The binder covered a mostly helical surface of CDP-diacylglycerol--glycerol-3-phosphate 3-phosphatidyltransferase from Pseudomonadota, where hydrophobic side chains lay among histidines, aspartates and arginines.

Target sequence: MGDPKSMSDDQFLAAFLDSSMPPAGFDHLGHMRAAWLLLQRRPFEDAVAETCNAIARLATRLGVPEKYNRTLSEALVRLMAHGGASNRALSWPDFLAANADLVGDARRVLVRHYSDETLYSEAARECFTAPDRQPLPL

Starting binder, a 117-residue nanobody: QLQLVESGGGLVQAGGSMRLSCAASGSISNKLMGWHRQAPGKQRELVAAIVGDITLYDDSVKGRFTISRDNTKNTVYLQMNSLKVEDTAVYYCARPGPGFIGLNDYWGQGTQVTVSS

A model of the two together, with the target as the first chain:
């Protein structure tokens, strides 16, 4: 039985994009790995859109489509890109080490940029919304 | 629901050592787990995180603190060496939720660590 961490990058990304991996097998680090692979392989704006669209499909598959938040997902992808996810010279372990706060405390990173009122508004859930606090770096 | 309970805190002299434990009510195998701390008057900050064989540390503790885990006991540890007064804080064990969907994180109640000069 394949553990998501034991999948090749191609197998992992395919399972993410087609929603075939069991939802219990995807966690925060799994979402980061998928975003990282897309940022490595696609133009920036395509990577953002593909990642966010796949997360939306996952939320629907989990039976919680209302939990999908475009602004939250997109902000995290943009923060990952700023942290070096698009840099093909930076290995996955080195990327994680350079971005420990995104790995271990992503909510705290997001609150630097967004109030809860803005981030969890209906508008922000449906469409990417500019931060009401510090600008996103990308 | 996953519950996390920290233990091992207390009073320790500067230069000393202390080991914190975080007992989880369910499996933590292959899960991202972390230790955070909140010093008086400061925001809570990440101290260390572990996922599989990967360990990550805040620069302020690198080389002094070690995060580890025992999957058979569902327990995460924080070994703290060469303690400084600045390490005084409430220490929290956490399992972050999948932030991209917005699922909630799991947090312990915290354990106080006080480092005296």
């Amino acid at each position: 039985m394949g553990d998501p961490k034991s999948m090749s990058d191609d197998q992992f990304l395919a399972a993410f994009l087609d929603s075939s991996m069991p939802p219990a097998g995807f966690d925060h680090l799994g979402h980061m790995r998928a975003a990282w692979l897309l940022l490595q392989r696609r133009p920036f704006e395509d990577a953002v859109a593909e990642t966010c669209n796949a997360i939306a499909r996952l939320a629907t598959r989990l039976g919680v489509p209302e939990k999908y938040n475009r602004t939250l997902s997109e902000a995290l992808v943009r923060l990952m890109a700023h942290g070096g996810a698009s840099n093909r010279a930076l290995s996955w372990p080195d990327f994680l080490a350079a971005n420990a706060d995104l790995v271990g405390d992503a909510r705290r990173v997001l609150v630097r940029h967004y109030s809860d009122e803005t981030l969890y508004s209906e508008a922000a859930r449906e469409c990417f919304t500019a931060p009401d606090r510090q600008p996103l770096p990308l | 629901q996953l519950q996390l309970v920290e233990s091992g805190g207390g009073l320790v002299q500067a230069g000393g050592s202390m080991r914190l434990s975080c007992a989880a009510s369910g499996s933590i195998s292959n899960k991202l787990m972390g230790w955070h701390r909140q010093a008086p008057g400061k925001q809570r900050e990440l101290v260390a995180a572990i996922v599989g064989d990967i360990t990550l540390y805040d620069d302020s503790v690198k080389g002094r603190f070690t995060i580890s885990r025992d999957n058979t006991k569902n327990t995460v540890y924080l070994q703290m060496n060469s303690l400084k007064v600045e390490d005084t804080a409430v220490y929290y064990c956490a399992r972050p939720g999948p932030g991209f969907i917005g699922l909630n994180d799991y947090w312990g109640q915290g354990t106080q660590v006080t480092v005296s000069s």

All structures and effects described here were predicted by a model, and none was tested experimentally. Numbering runs sequentially along each chain, not by an antibody scheme.

At the start, F100 in the binder's CDR3 lay against target H28, H31, M32, I55, S73 and L76. In CDR2, V51 met target L29, while L56 rested on target L96, A97, A100 and V103. Framework residues reached target A100, G104, D105 and R108. Each trial mutated the parent sequence, meaning the best binder so far.

## Trial 1: V51T, L56I

Introducing V51T and L56I into the binder lowered its predicted affinity. Both CDR2 residues had made hydrophobic contacts, which a new hydroxyl and altered branching may have disturbed. The variant could not be placed reliably, so its contacts were unknown.

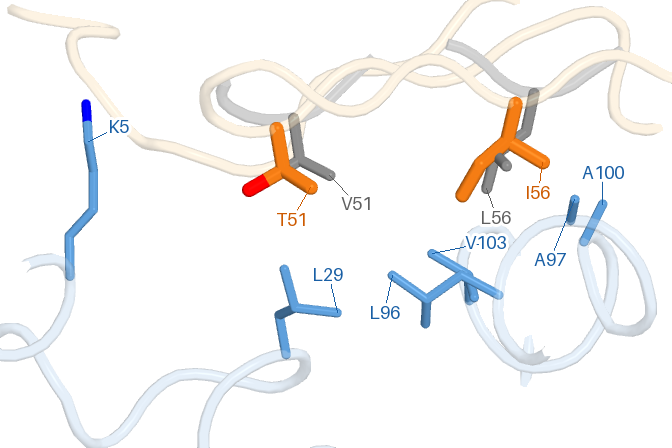
L56I and V51T are shown with target K5, L29, L96, A97, A100 and V103, with old side chains gray, new ones orange and target residues blue. Each close-up shows one of several predicted models, with close polar atoms joined by dashes; the text follows the consensus of the predictions, so the two can differ.

## Trial 2: V51Q, L56M, P96Y

Carrying V51Q, L56M and P96Y, the modelled complex appeared less stable than that of the parent sequence. The same CDR2 contacts were at stake, along with that of CDR3 P96 on target G104. No dependable arrangement emerged, and no single mutation could be blamed.

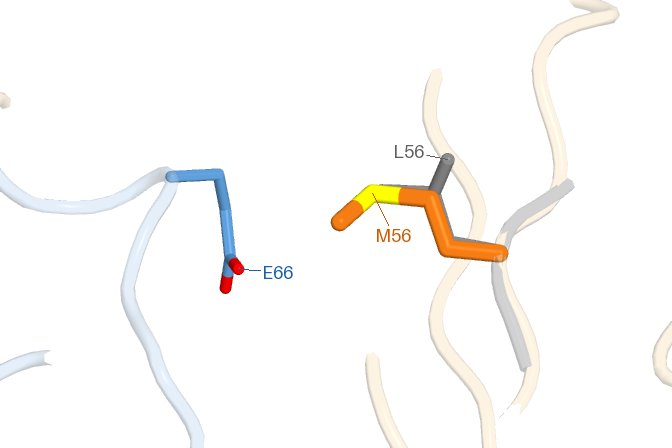
L56M is shown with target E66, the old binder overlaid on the new pose.

## Trial 3: L56F, N104E

Once L56F and N104E were introduced, the binder was predicted to bind more loosely. Binder N104 had lacked a steady contact, whereas L56 lay against a target helix that might not accommodate an aromatic ring. The variant's uncertain placement left that idea unconfirmed.

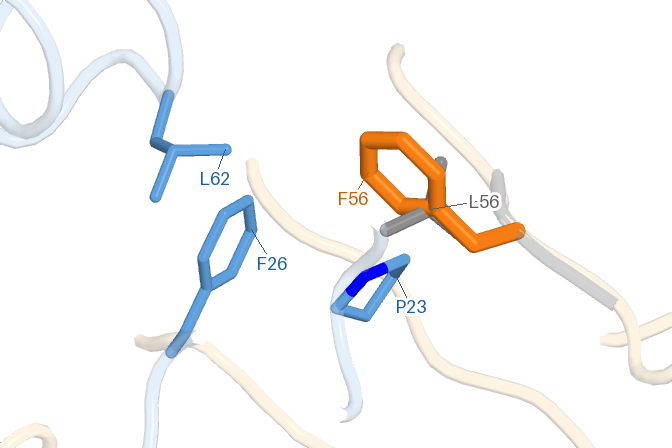
L56F is shown with target P23, F26 and L62, the old binder overlaid on the new pose.

## Trial 4: I54K

Predicted affinity for the I54K variant went down. This CDR2 isoleucine had rested on target L96, plausibly a poor partner for a charged lysine. The model found no convincing position for the variant.

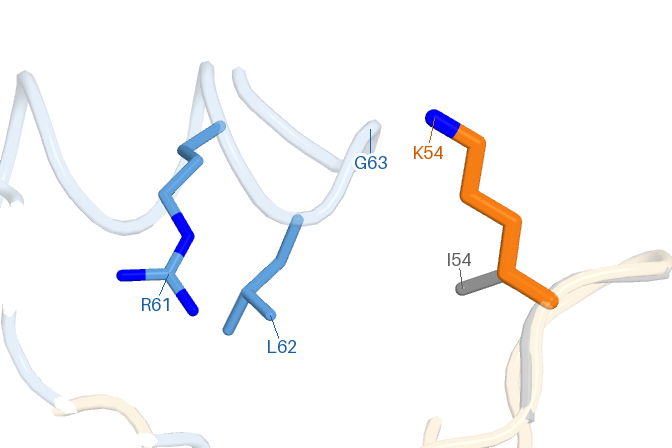
I54K is shown with target R61, L62 and G63, the old binder overlaid on the new pose.

## Trial 5: G97L, G99N

With G97L and G99N, the binder was expected to bind less tightly. In CDR3, G97 had grazed target H28 and G99 had formed a backbone hydrogen bond to it. Larger side chains may have crowded the loop, although the new geometry was unresolved.

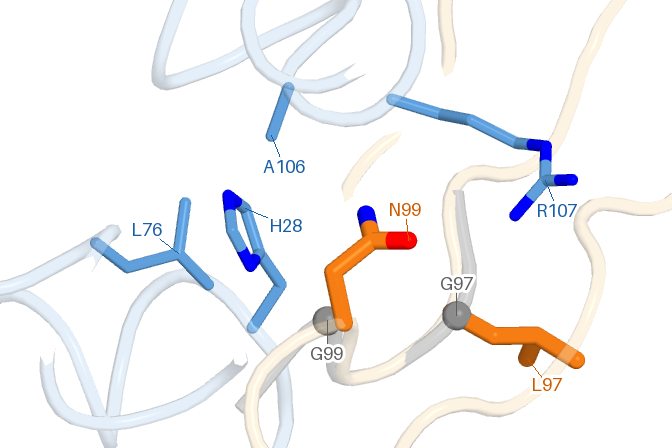
G99N and G97L are shown with target H28, L76, A106 and R107.

## Trial 6: G99A

Introducing G99A raised the binder's predicted affinity. Alanine kept the backbone hydrogen bond to target H28, so the contacts did not explain the gain; its methyl group may have steadied the loop. This variant became the parent sequence.

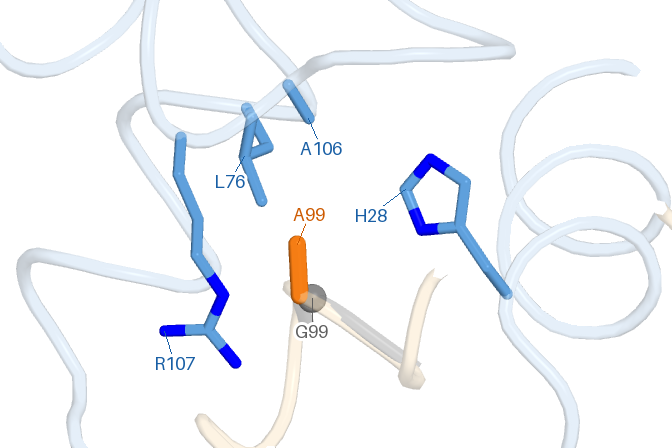
G99A is shown with target H28, L76, A106 and R107.

## Trial 7: V51L, A99F

Carrying V51L and A99F, the computed complex appeared far less stable. Both mutations added bulk, beside target L29 and H28 respectively, and no reliable binding mode remained. Binder position 99 may have had room for only a small side chain, but V51L could also have contributed.

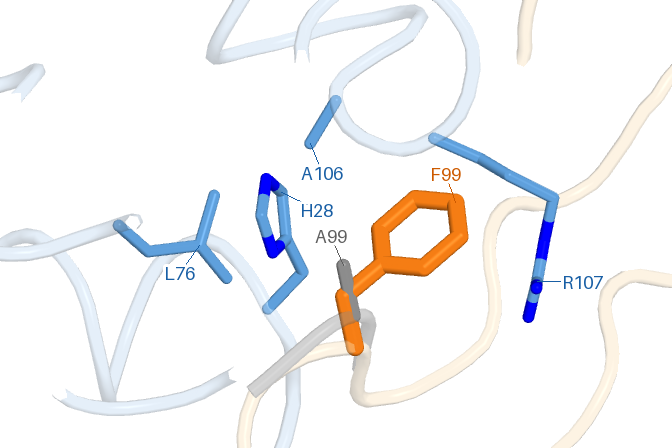
A99F is shown with target H28, L76, A106 and R107.

## Trial 8: I54V, P96G, P98N

Once I54V, P96G and P98N were introduced, the binder was predicted to bind far more tightly. In the parent sequence, P98 had only skimmed the target. N98 lay against target H28 and hydrogen-bonded to target H31 and the backbone of target F26, as suits an amide that can both donate and accept.

Binder V54 kept only a faint contact with target L96, and G96 no longer held target G104. Elsewhere, binder L46 gained contact with target D105, while target R107 lost a backbone hydrogen bond with binder L103 and a salt bridge with binder D105. The new bonds probably outweighed these losses, though the mutations were not separated here. All three entered the parent sequence.

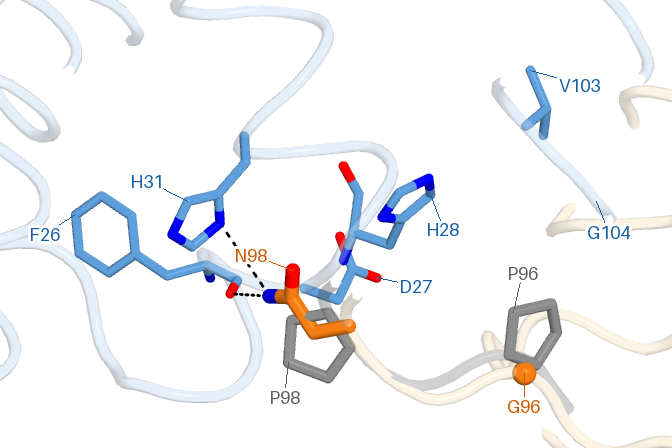
P98N and P96G are shown with target F26, D27, H28, H31, V103 and G104.

## Trial 9: N98G

Predicted affinity for the N98G variant fell sharply. Glycine removed the side chain that had engaged target F26, H28 and H31, and the binder no longer settled clearly on the target. This single mutation supported a major role for the asparagine.

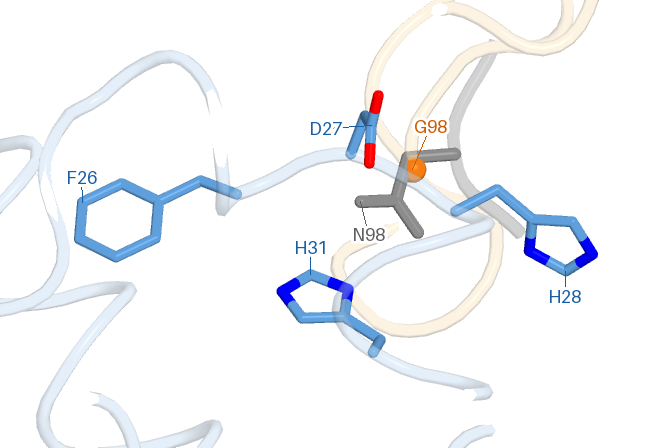
N98G is shown with target F26, D27, H28 and H31.

## Trial 10: G96A, N98P, N104P

With G96A, N98P and N104P, the binder was expected to bind far less tightly. Binder A96, like the glycine, made no steady contact, and P104 only brushed target R107. P98 lost the hydrogen bonds to target F26 and H31, the likeliest cause, and L46 left target D105. New contacts from binder Q43 to target R108 and from I101 to target H31 and L58 did not compensate.

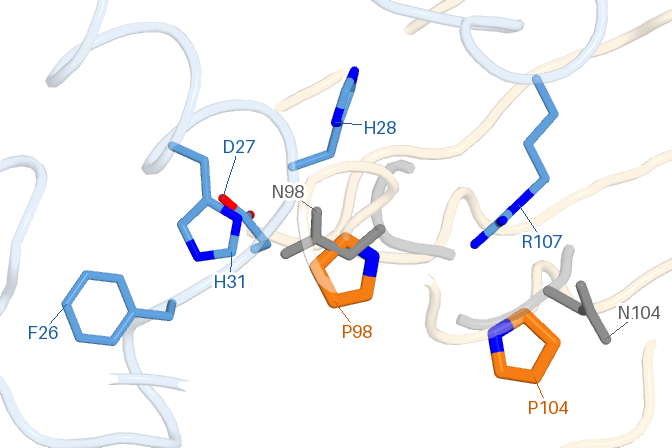
N98P and N104P are shown with target F26, D27, H28, H31 and R107.

## Trial 11: G97Y, I101V

Introducing G97Y and I101V greatly lowered predicted affinity. Both CDR3 residues had made only light contacts, G97 with target H28 and I101 with target H31, I55, K67 and L72. Those explained little, and the variant's position was uncertain; tyrosine may have distorted the loop.

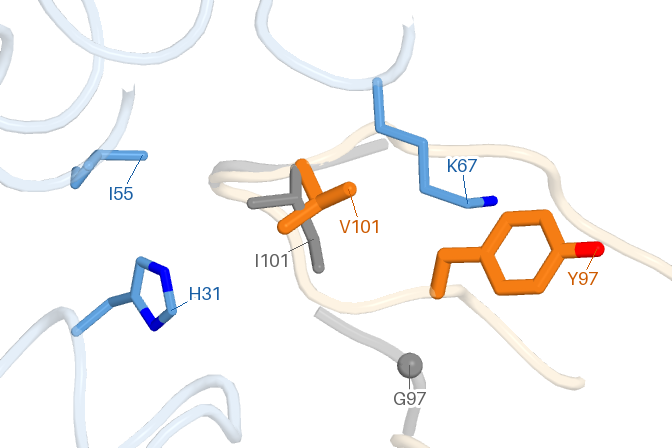
I101V and G97Y are shown with target H31, I55 and K67.

## Trial 12: L32V, F100I, I101L

Carrying L32V, F100I and I101L, the modelled complex appeared far less stable. L32 in CDR1 had touched target V103, and I101 had been peripheral. F100 had nestled among target H28, H31, M32, I55 and L76, a space isoleucine would probably fill poorly. No trustworthy structure emerged to test this.

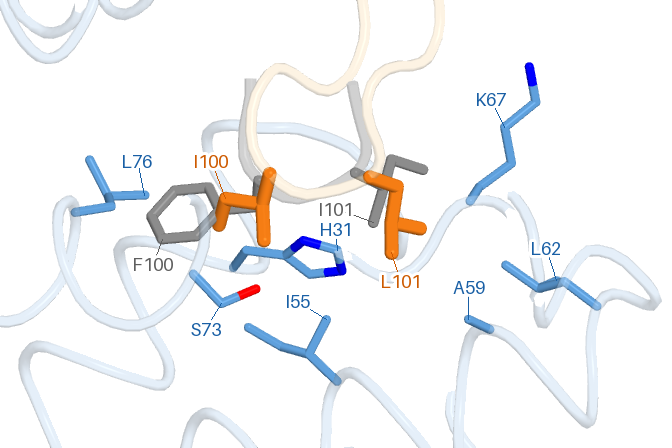
F100I and I101L are shown with target H31, I55, A59, L62, K67, S73 and L76.

## Trial 13: L56I, N98L, F100M

Once L56I, N98L and F100M were introduced, the binder was predicted to bind far more loosely. The mutations reshaped a CDR2 contact and removed both the hydrogen-bonding amide and the aromatic ring beside target H28 and H31. Any could have mattered, and the new contacts were indeterminate.

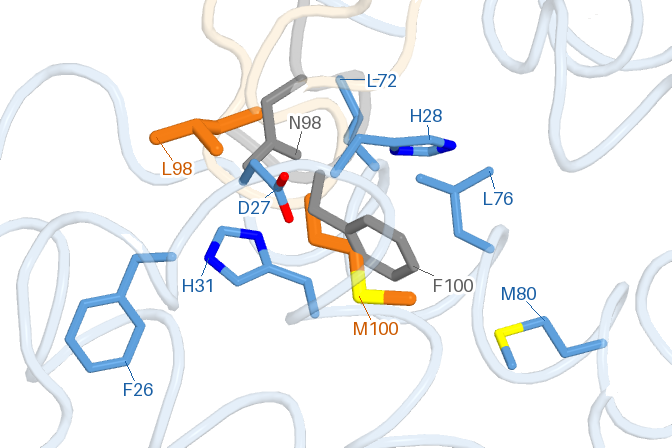
F100M and N98L are shown with target F26, D27, H28, H31, L72, L76 and M80.

## Trial 14: G97P

Predicted affinity for the G97P variant dropped steeply. Glycine had hardly touched target H28, yet proline left no well-defined complex. The loop probably needed a backbone shape that glycine allows, which would also fit the earlier leucine and tyrosine variants.

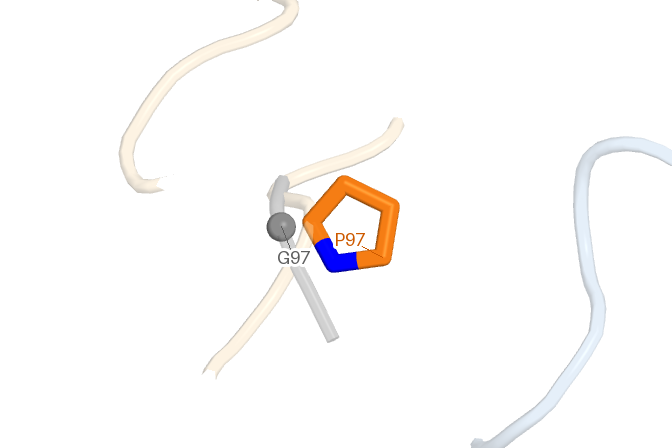
G97P is shown with no target residue near enough to draw.

## Trial 15: A49L

With A49L, the binder was expected to bind less tightly. This CDR2 alanine had grazed target G104, whereas leucine pressed against target V103 and G104. However, framework L46 lost its contacts with target G104 and D105, suggesting that the added bulk displaced a useful neighbour.

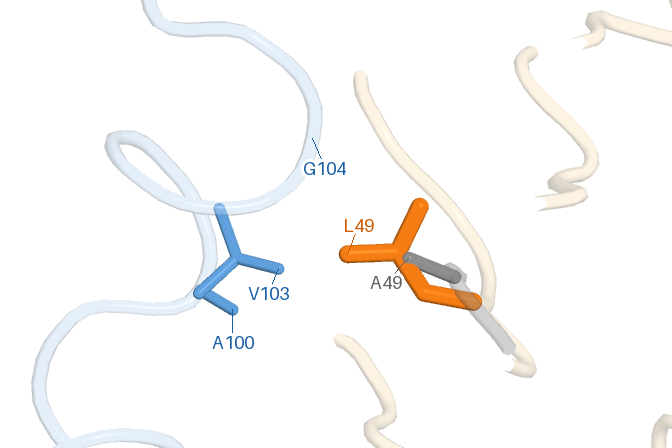
A49L is shown with target A100, V103 and G104.

## Trial 16: I28V, L103H

Introducing I28V and L103H raised predicted affinity. Neither position, in CDR1 and CDR3 respectively, contacted the target steadily before or after. Binder L32 gained contact with target H28, so the benefit may have been indirect, and neither mutation could be credited alone. Both joined the parent sequence.

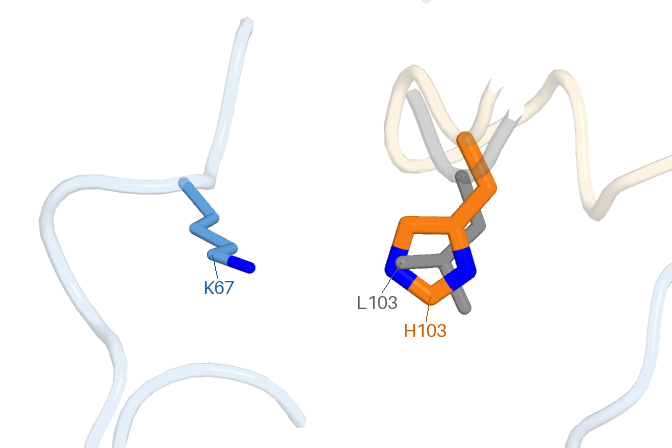
L103H is shown with target K67.

## Trial 17: N30D, V51L, N98G

Carrying N30D, V51L and N98G, the computed complex appeared far less stable. N30 in CDR1 had hydrogen-bonded to target K5, V51 had met target L29, and N98 had bonded to target F26 and H31. The variant had no clear placement. N98G had already been very costly alone, so the other mutations could not be judged.

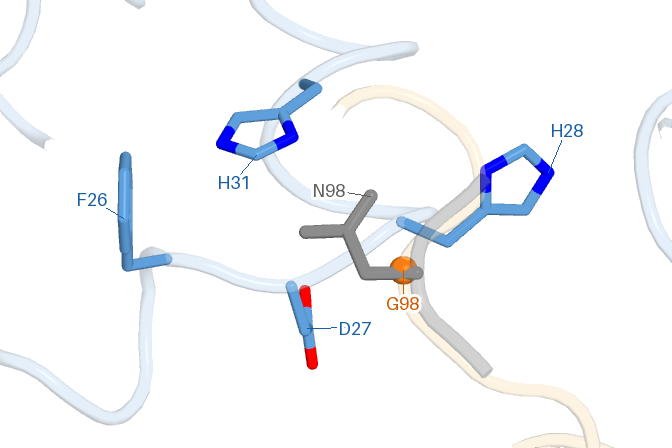
N98G is shown with target F26, D27, H28 and H31.

## Trial 18: L56V, N98S

Once L56V and N98S were introduced, the binder was predicted to bind more loosely. V56 retained target L96, A100 and V103. S98 kept contact with target D27 and H28 and the bond to target H31, but lost the bond to target F26, perhaps because serine is shorter. Binder L32 also left target V103. New contacts from V54 to target L29 and from I101 to target H31 and K67 did not make up the difference.

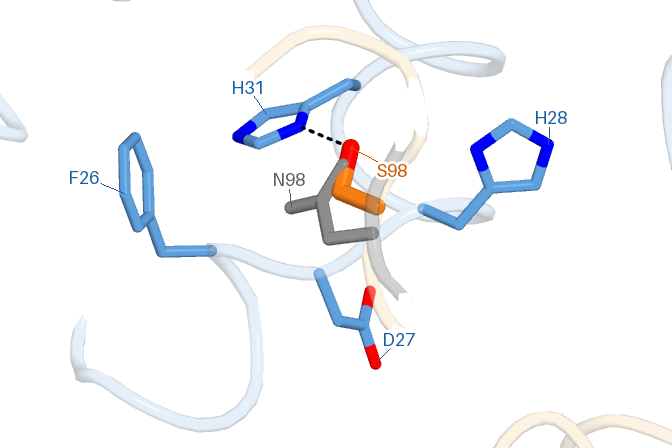
N98S is shown with target F26, D27, H28 and H31.

## Final design

The best design came from trial 16 and carried I28V, I54V, P96G, P98N, G99A and L103H. It had a confidently modelled interface and was predicted to bind far better than the start.

Final sequence: QLQLVESGGGLVQAGGSMRLSCAASGSVSNKLMGWHRQAPGKQRELVAAIVGDVTLYDDSVKGRFTISRDNTKNTVYLQMNSLKVEDTAVYYCARGGNAFIGHNDYWGQGTQVTVSS

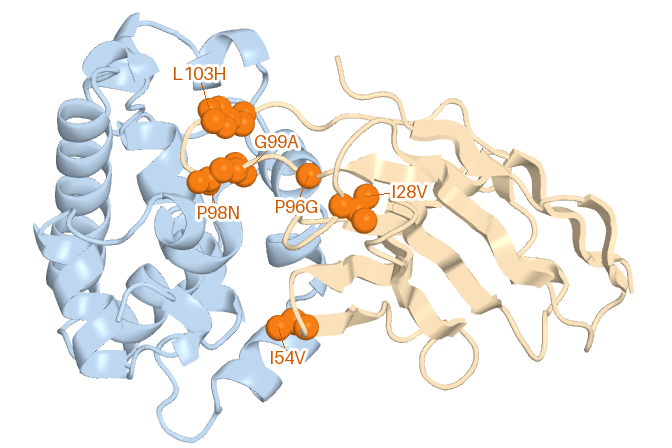
The final complex is shown with the target pale blue, the binder pale orange and side chains changed from the start as orange spheres.

## What this target wants from a binder

The predictions favored a CDR3 fitted around target H28 and H31. That meant asparagine at binder position 98, able to reach both target H31 and the F26 backbone, and phenylalanine at 100, with broad packing and a backbone hydrogen bond to target S73. Beside them, glycine was preferred at 97 and alanine at 99.

Hydrophobic binder residues L32, L46, V51 and L56 supported this core, while N30, H36 and R44 met target K5, D105 and R108, respectively. The case for keeping these residues and F100 rested on contacts or combined mutations, so it was less direct.

The predictions disfavored losing the amide at binder position 98, proline at 97, lysine at 54 and leucine at 49, and probably bulky side chains at 97 or 99. Extra contacts did not help in variants that also gave up the hydrogen bonds of N98.